# Nanobody mutations against a plasmid maintenance system killer protein

The target is a plasmid maintenance system killer protein from Actinomycetes. Its modelled binding site is mostly helical, with a short stretch of loop alongside. All structures and binding outcomes here are computed predictions, and none comes from an assay.

Target sequence: MQVRYDDKSLERLCTDEREMKRKRADIARKLPLRIKALEAAPNVGALRQFDPLGNWHPLTGNRVGTWAGSVSRNHRIIIRPEGGNPGVESVTVTVLEAGEDYH

Starting nanobody: EVQLVESGGGLVQPGRSLTLSCAASGFTISNAHMGWYRQAPGKQRELVAAILLDEAYYADSVKGRFTISRDNAKNSIYLQMNSLRPEDTALYYCAALIVGRPGALYWGQGTQVTVSS

Modelled complex:
Amino acid sequence: MQVRYDDKSLERLCTDEREMKRKRADIARKLPLRIKALEAAPNVGALRQFDPLGNWHPLTGNRVGTWAGSVSRNHRIIIRPEGGNPGVESVTVTVLEAGEDYH
Amino acid sequence: EVQLVESGGGLVQPGRSLTLSCAASGFTISNAHMGWYRQAPGKQRELVAAILLDEAYYADSVKGRFTISRDNAKNSIYLQMNSLRPEDTALYYCAALIVGRPGALYWGQGTQVTVSS
């Protein structure tokens, strides 16, 4: 799929291995593989078959329209499929969050 | 160049065991998402098991019977298949999802497993 990033800091964290290891060593082992799965999968609906260990699932409630994948025991990557909800046929996603806790 | 070479397939009776091997070259498996897929005649290729770091995934149809493992020193993964059934008959493929390589999954040529009386 096409992978977009919500801001430049997030893009650098997700695509620059040295930056990722320096800032977020706790997610640096899994995050690159989650990003690779997003790039390699033909659409959002294929993520669970392409990356079964990613625990990819749509979110509900105030997060409706987004999907989560695992980057550590306690941290997730959040994506928004473009062009629909739940967006299983979407071929473009925007990474909204990677490894951040929300409040 | 990436290569995946499967071996260990064969003809076995129901209830017996087989161990499949996949030797990888051109990349290091320790940080790759590695998996076993199978395709029976006339069916779609399906995921059987996958391994990443210290985690493993199994399809429901093989849980408790199949075990995926890896040996980083030999750059290889294995599939231990116990209590084999006729429905396990398929061409078994090794696959890899590799960070820093173009394209989708890399595939081996496959090894045939036939479970028959």

Numbering runs sequentially along each chain, without an antibody scheme.

In the starting model, the nanobody's CDR2 meets target R29, K30 and L33 on a helix and reaches target P52 and L53 in the loop. CDR1 and the framework also touch target P52. CDR3 covers target P32, L33, K36, A37 and F50. Each mutant is compared with the incumbent, meaning the best design so far, initially the starting nanobody.

## L53D

This CDR2 mutant ties with the incumbent in silico and is not kept. The binder's leucine rests against target R29 and K30, whereas aspartate forms a salt bridge with R29. The new charge pair plausibly just makes up for the lost nonpolar contact.

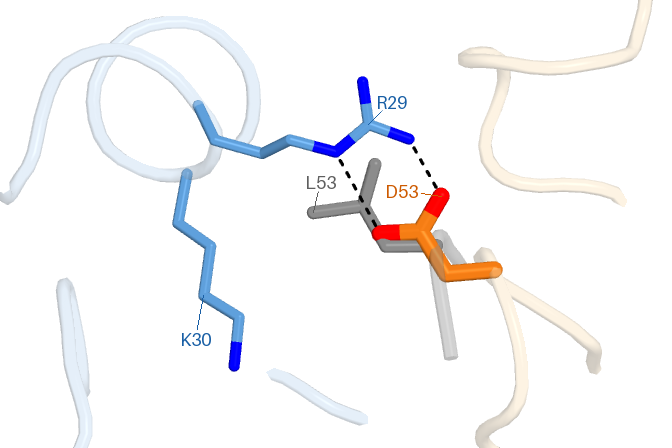
Binder L53D beside target R29 and K30, with the old side chain gray, the new one orange and target residues blue. Dashes in these pictures mark polar contacts in a single prediction; only those that persist from model to model count as bonds in the text.

## Y57F

The predicted effect of Y57F in CDR2 is neutral, so tyrosine stays. Either ring lies against target P52 and L53. Phenylalanine lacks only the hydroxyl, which suggests that this group adds little on such a nonpolar patch.

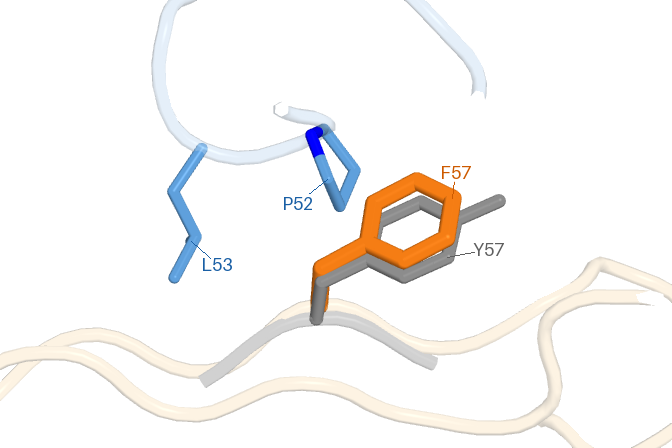
Binder Y57F with target P52 and L53.

## A32R

A32R in CDR1 underperforms by a wide margin in silico. The binder's alanine has no consistent target contact, yet with arginine the complex cannot be modelled reliably. Lost contacts do not explain this, though a long, charged side chain may disturb the shape of CDR1.

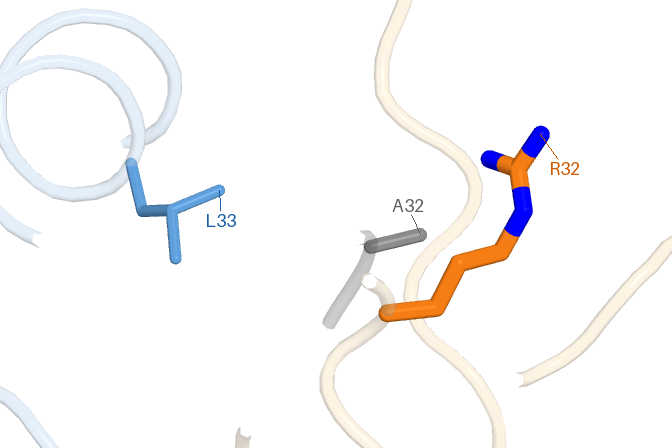
Binder A32R with target L33.

## G103P

G103P in CDR3 has a positive predicted effect, and this mutant becomes the incumbent. Glycine makes a backbone hydrogen bond to target K36, while proline instead sits against target E39 and A40, farther along the helix. Its ring offers nonpolar surface and restricts the backbone, and either property could outweigh the lost bond.

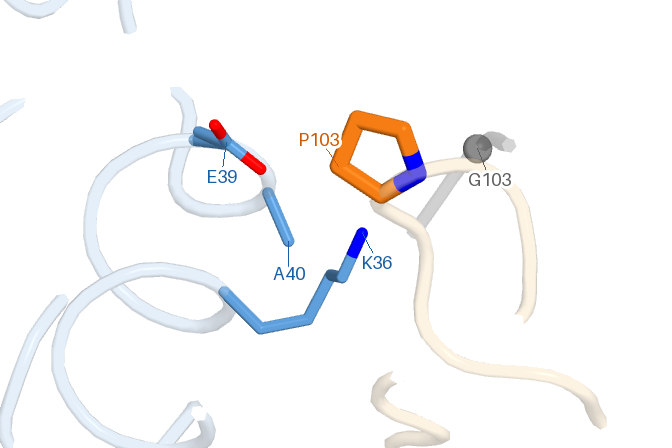
Binder G103P with target K36, E39 and A40.

## Y57V

Against the incumbent carrying G103P, Y57V makes no appreciable predicted difference and is dropped. Valine keeps tyrosine's contacts with target P52 and L53, and binder A50 now also meets P52. An aromatic ring seems optional here, provided some nonpolar surface covers the target loop.

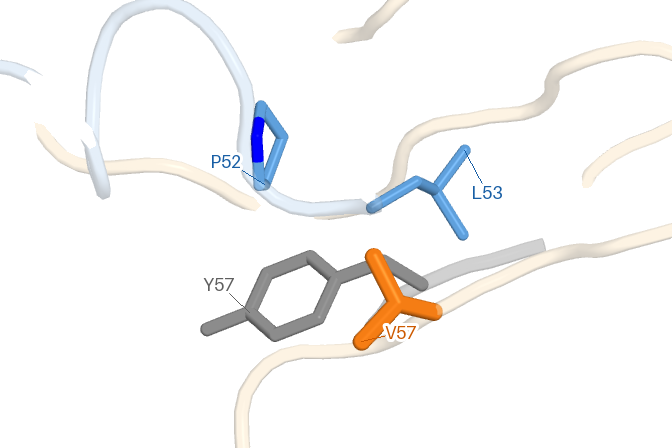
Binder Y57V with target P52 and L53.

## E55K

The predicted effect of E55K in CDR2 is strongly negative. The binder's glutamate forms a salt bridge with target K30, and the lysine mutant has no dependable placement. Reversing the charge removes an attraction and probably sets two positive groups against each other.

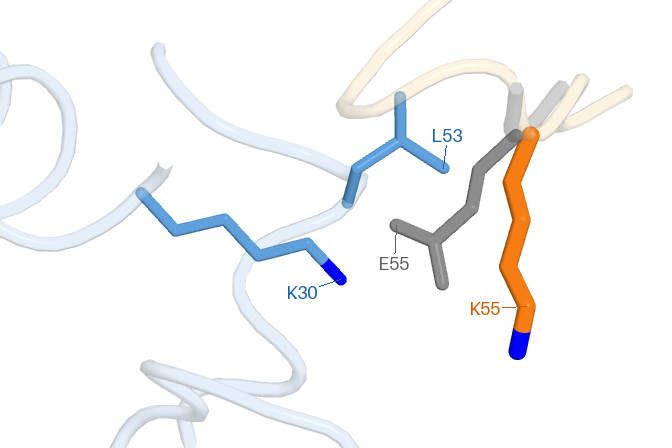
Binder E55K laid onto the incumbent's pose, with target K30 and L53.

## E55W

E55W heavily underperforms the incumbent in silico. Tryptophan cannot replace the salt bridge to target K30, and the binding geometry becomes uncertain. Since this side chain is uncharged, repulsion cannot explain both mutants at this position. Losing the acid is the likelier shared cause, though bulk may also matter.

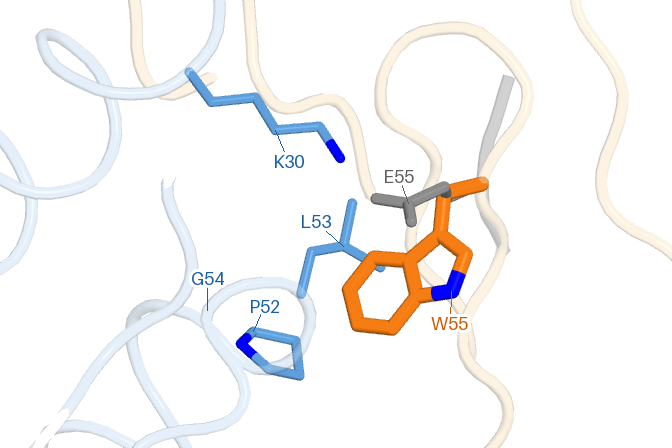
Binder E55W with target K30, P52, L53 and G54.

## A56F

For A56F in CDR2, the predicted effect is negative. Alanine only grazes target L53, and the much larger phenylalanine does no more. The ring gains no useful interface, but the contacts do not show why it does harm.

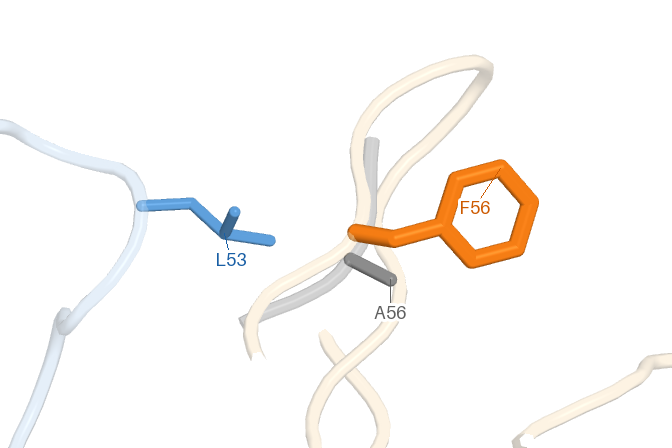
Binder A56F with target L53.

## L105F

L105F in CDR3 has a large negative predicted effect. The binder's leucine nestles against target F50, whereas the phenylalanine mutant finds no convincing orientation. Both side chains are hydrophobic, so shape is the likely issue: a rigid, flat ring may not fit where a branched chain does.

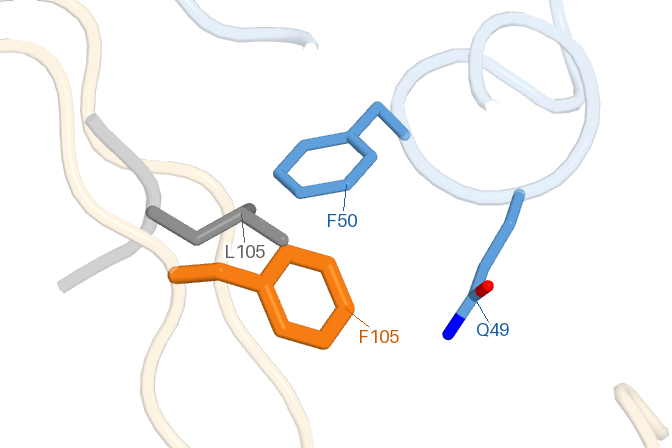
Binder L105F with target Q49 and F50.

## Y57F on the G103P background

With G103P present, Y57F comes out level with the incumbent in silico and is not adopted. Contacts with target P52 and L53 survive the swap. The hydroxyl therefore looks dispensable on both backgrounds.

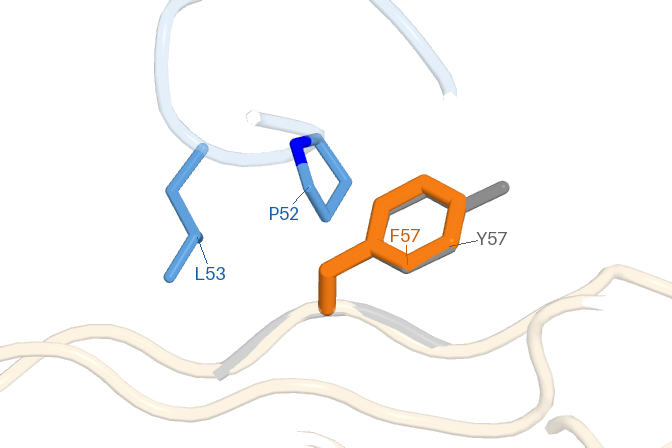
Binder Y57F beside target P52 and L53.

## A56Y

In silico, A56Y underperforms the incumbent. Tyrosine, like the alanine it replaces, makes only glancing contact with target L53. Together with A56F, this suggests that an aromatic ring is awkward at this point in CDR2, with or without a hydroxyl.

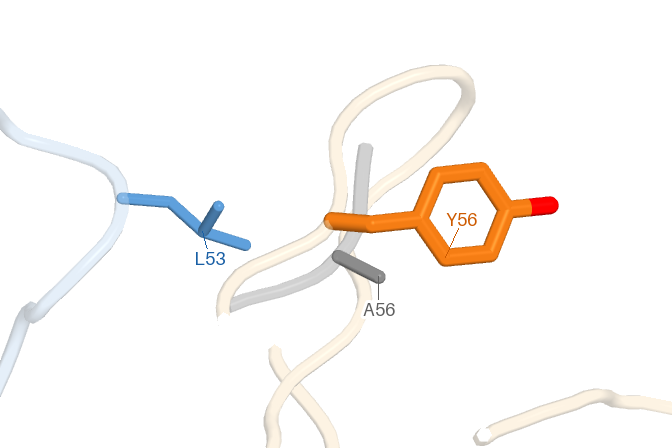
Binder A56Y with target L53.

## L53W

L53W leaves the prediction essentially unchanged, and the binder keeps its leucine. Tryptophan leans on target R29 and K30 as leucine does, probably using their long aliphatic stems. With aspartate also tolerated, this CDR2 position appears to accept quite different chemistries.

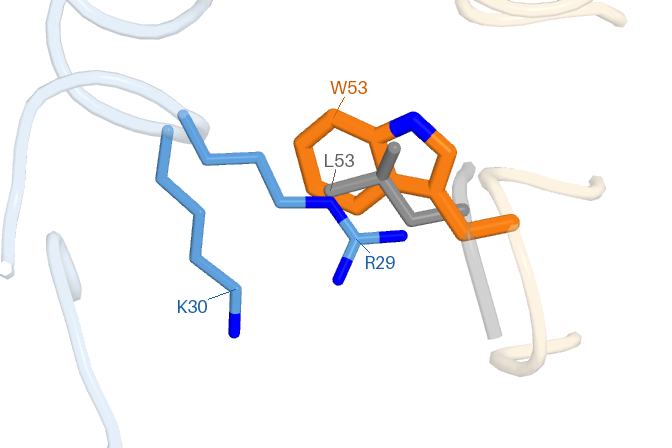
Binder L53W with target R29 and K30.

## H33I

The CDR1 mutant H33I outperforms the incumbent in silico, so H33I+G103P is carried forward. Histidine touches target P52, while isoleucine contacts target L33 and D51, and binder A50 picks up P52. A branched hydrophobic side chain may suit the space between the target's helix and loop better than a polar imidazole.

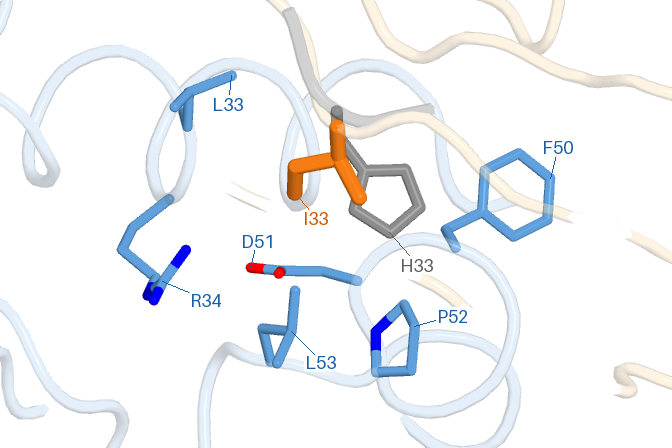
Binder H33I with target L33, R34, F50, D51, P52 and L53.

## I98E

Relative to H33I+G103P, the predicted effect of I98E in CDR3 is sharply negative. Isoleucine merely brushes target K36, yet with glutamate the model cannot settle on a binding mode. So slight a contact hardly explains the loss, and the isoleucine may instead support the binder's own loop.

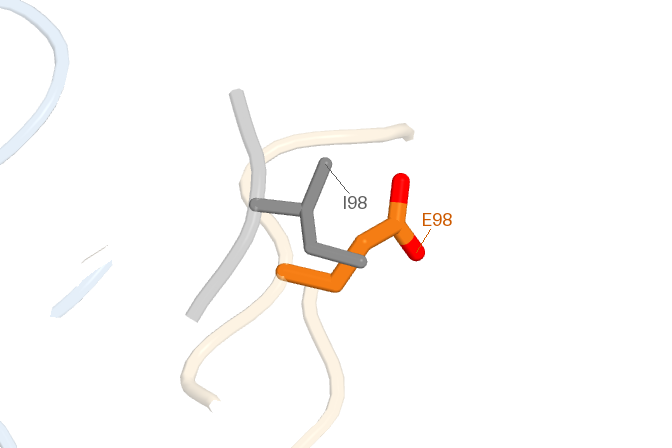
Binder I98E, with no target residue near enough to draw.

## G100P

G100P in CDR3 underperforms severely in silico. Glycine has a marginal contact with target K36, and proline has no persistent one. The backbone is a more plausible cause than this small contact change, since proline forbids many conformations open to glycine. Its benefit at binder position 103 does not transfer along the loop.

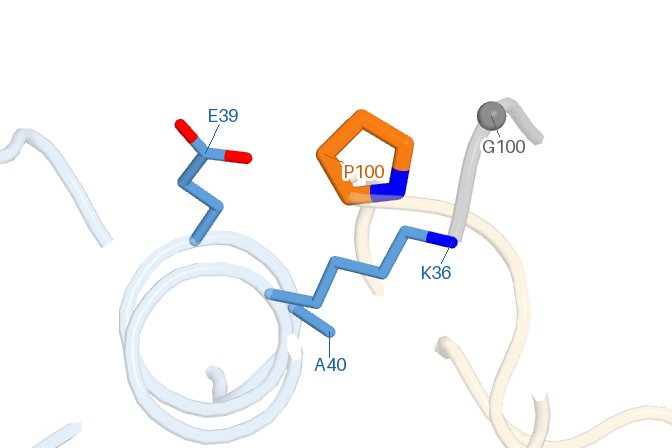
Binder G100P, with the old binder laid onto the new pose beside target K36, E39 and A40.

## V99P

The computed effect of V99P in CDR3 is negative. Valine covers target P32 and L33, while proline keeps L33, loses P32 and gains a backbone hydrogen bond to target K36. That bond apparently fails to repay the lost nonpolar contact or the added backbone constraint.

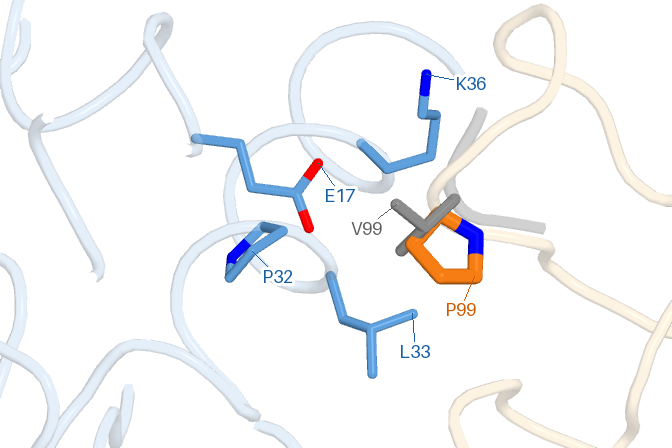
Binder V99P with target E17, P32, L33 and K36.

## G100N

G100N roughly matches the incumbent in silico, so glycine remains. Asparagine gives up the faint contact with target K36, while neighbouring binder V99 gains a backbone hydrogen bond to that lysine. Asparagine can adopt some of the backbone angles typical of glycine, which may be why it is tolerated where proline is not.

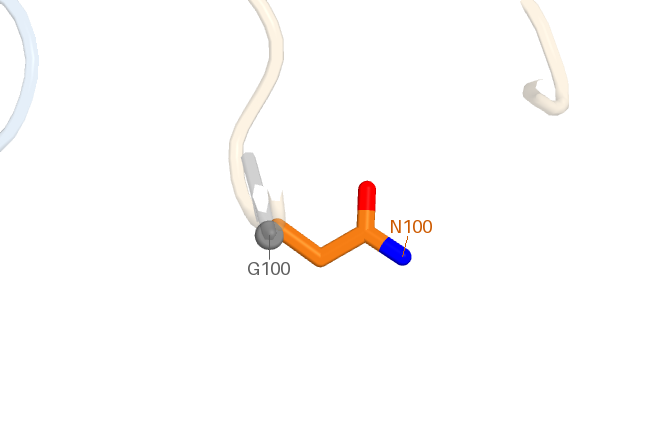
Binder G100N, with no target residue close enough to show.

## L97A

The CDR3 mutation L97A is strongly negative in the prediction. Leucine lies against target K36 and A37, and shortening it to alanine leaves the nanobody's placement in doubt. A methyl group probably cannot reach across to the helix, making this leucine a likely hydrophobic anchor.

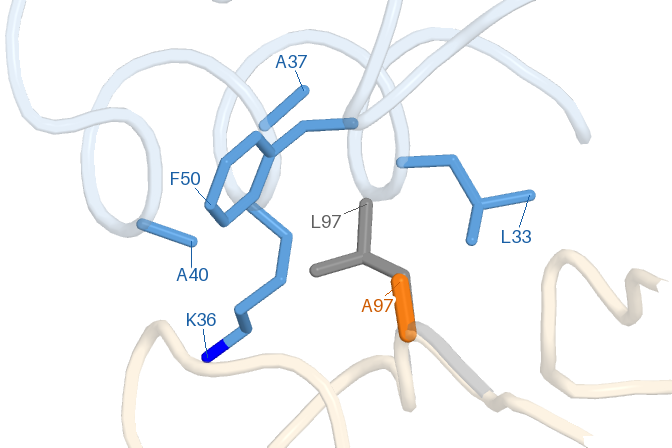
Binder L97A laid onto the incumbent's pose, with target L33, K36, A37, A40 and F50.

## I98R

I98R greatly underperforms in silico. Isoleucine only skims target K36, but the arginine mutant yields no trustworthy complex. Because glutamate also fares badly, repulsion from K36 is an insufficient explanation. A need for a hydrophobic residue to organize CDR3 would fit both mutants.

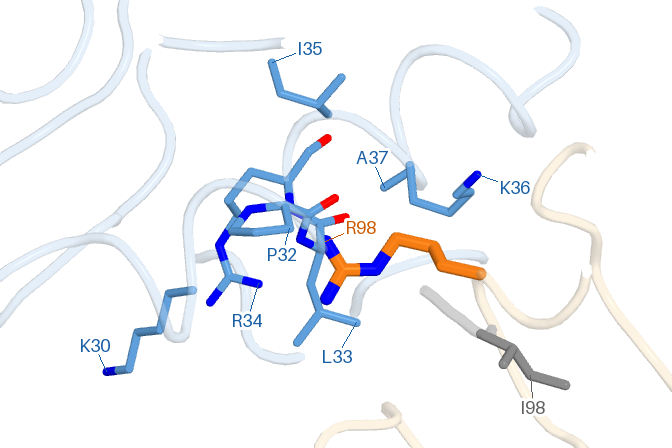
Binder I98R laid onto the incumbent's pose, with target K30 and P32 through A37.

## The resulting design: H33I+G103P

The best design in the series is H33I+G103P, which far outperforms the starting nanobody in silico and has a confidently modelled interface.

Final sequence: EVQLVESGGGLVQPGRSLTLSCAASGFTISNAIMGWYRQAPGKQRELVAAILLDEAYYADSVKGRFTISRDNAKNSIYLQMNSLRPEDTALYYCAALIVGRPPALYWGQGTQVTVSS

In this model, binder I33 meets target L33 and D51, and binder P103 meets target E39 and A40. The framework contributes too, with binder Y37 hydrogen bonding to the backbone of target Q49.

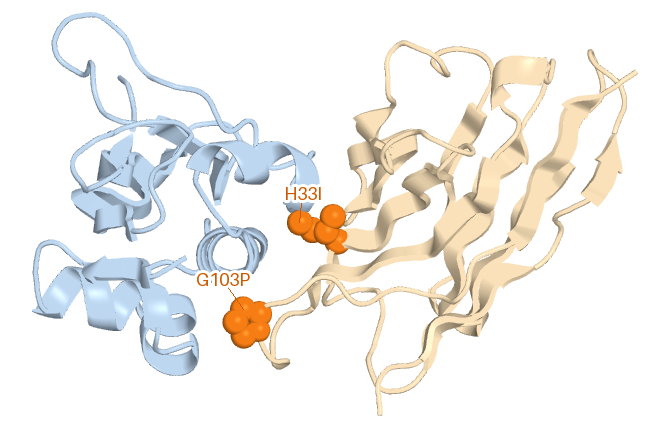
The whole final complex, with the target pale blue, the binder pale orange and the side chains changed by H33I+G103P as orange spheres.

## What this target wants from a binder

The predictions favor a largely hydrophobic face with a well-placed acid, binder E55, opposite target K30. They favor branched aliphatic side chains on the binder: I33 against target L33 and D51, L97 against target K36 and A37, V99 against target P32 and L33, and L105 against target F50. Proline is preferred to glycine at binder position 103.

Binder L47, A50 and Y57 cover target P52, and phenylalanine or valine serves about as well at position 57. Binder position 53 is also permissive, accepting leucine, tryptophan or aspartate near target R29.

On the binder, the predictions argue against removing the acid at 55, trimming L97, and placing aromatic rings at 56 or 105. They also disfavor arginine at 32, either charge at 98, and proline at 99 or 100. Several of these positions make little contact with the target, so a sparse contact pattern is no guarantee that a residue can be changed freely.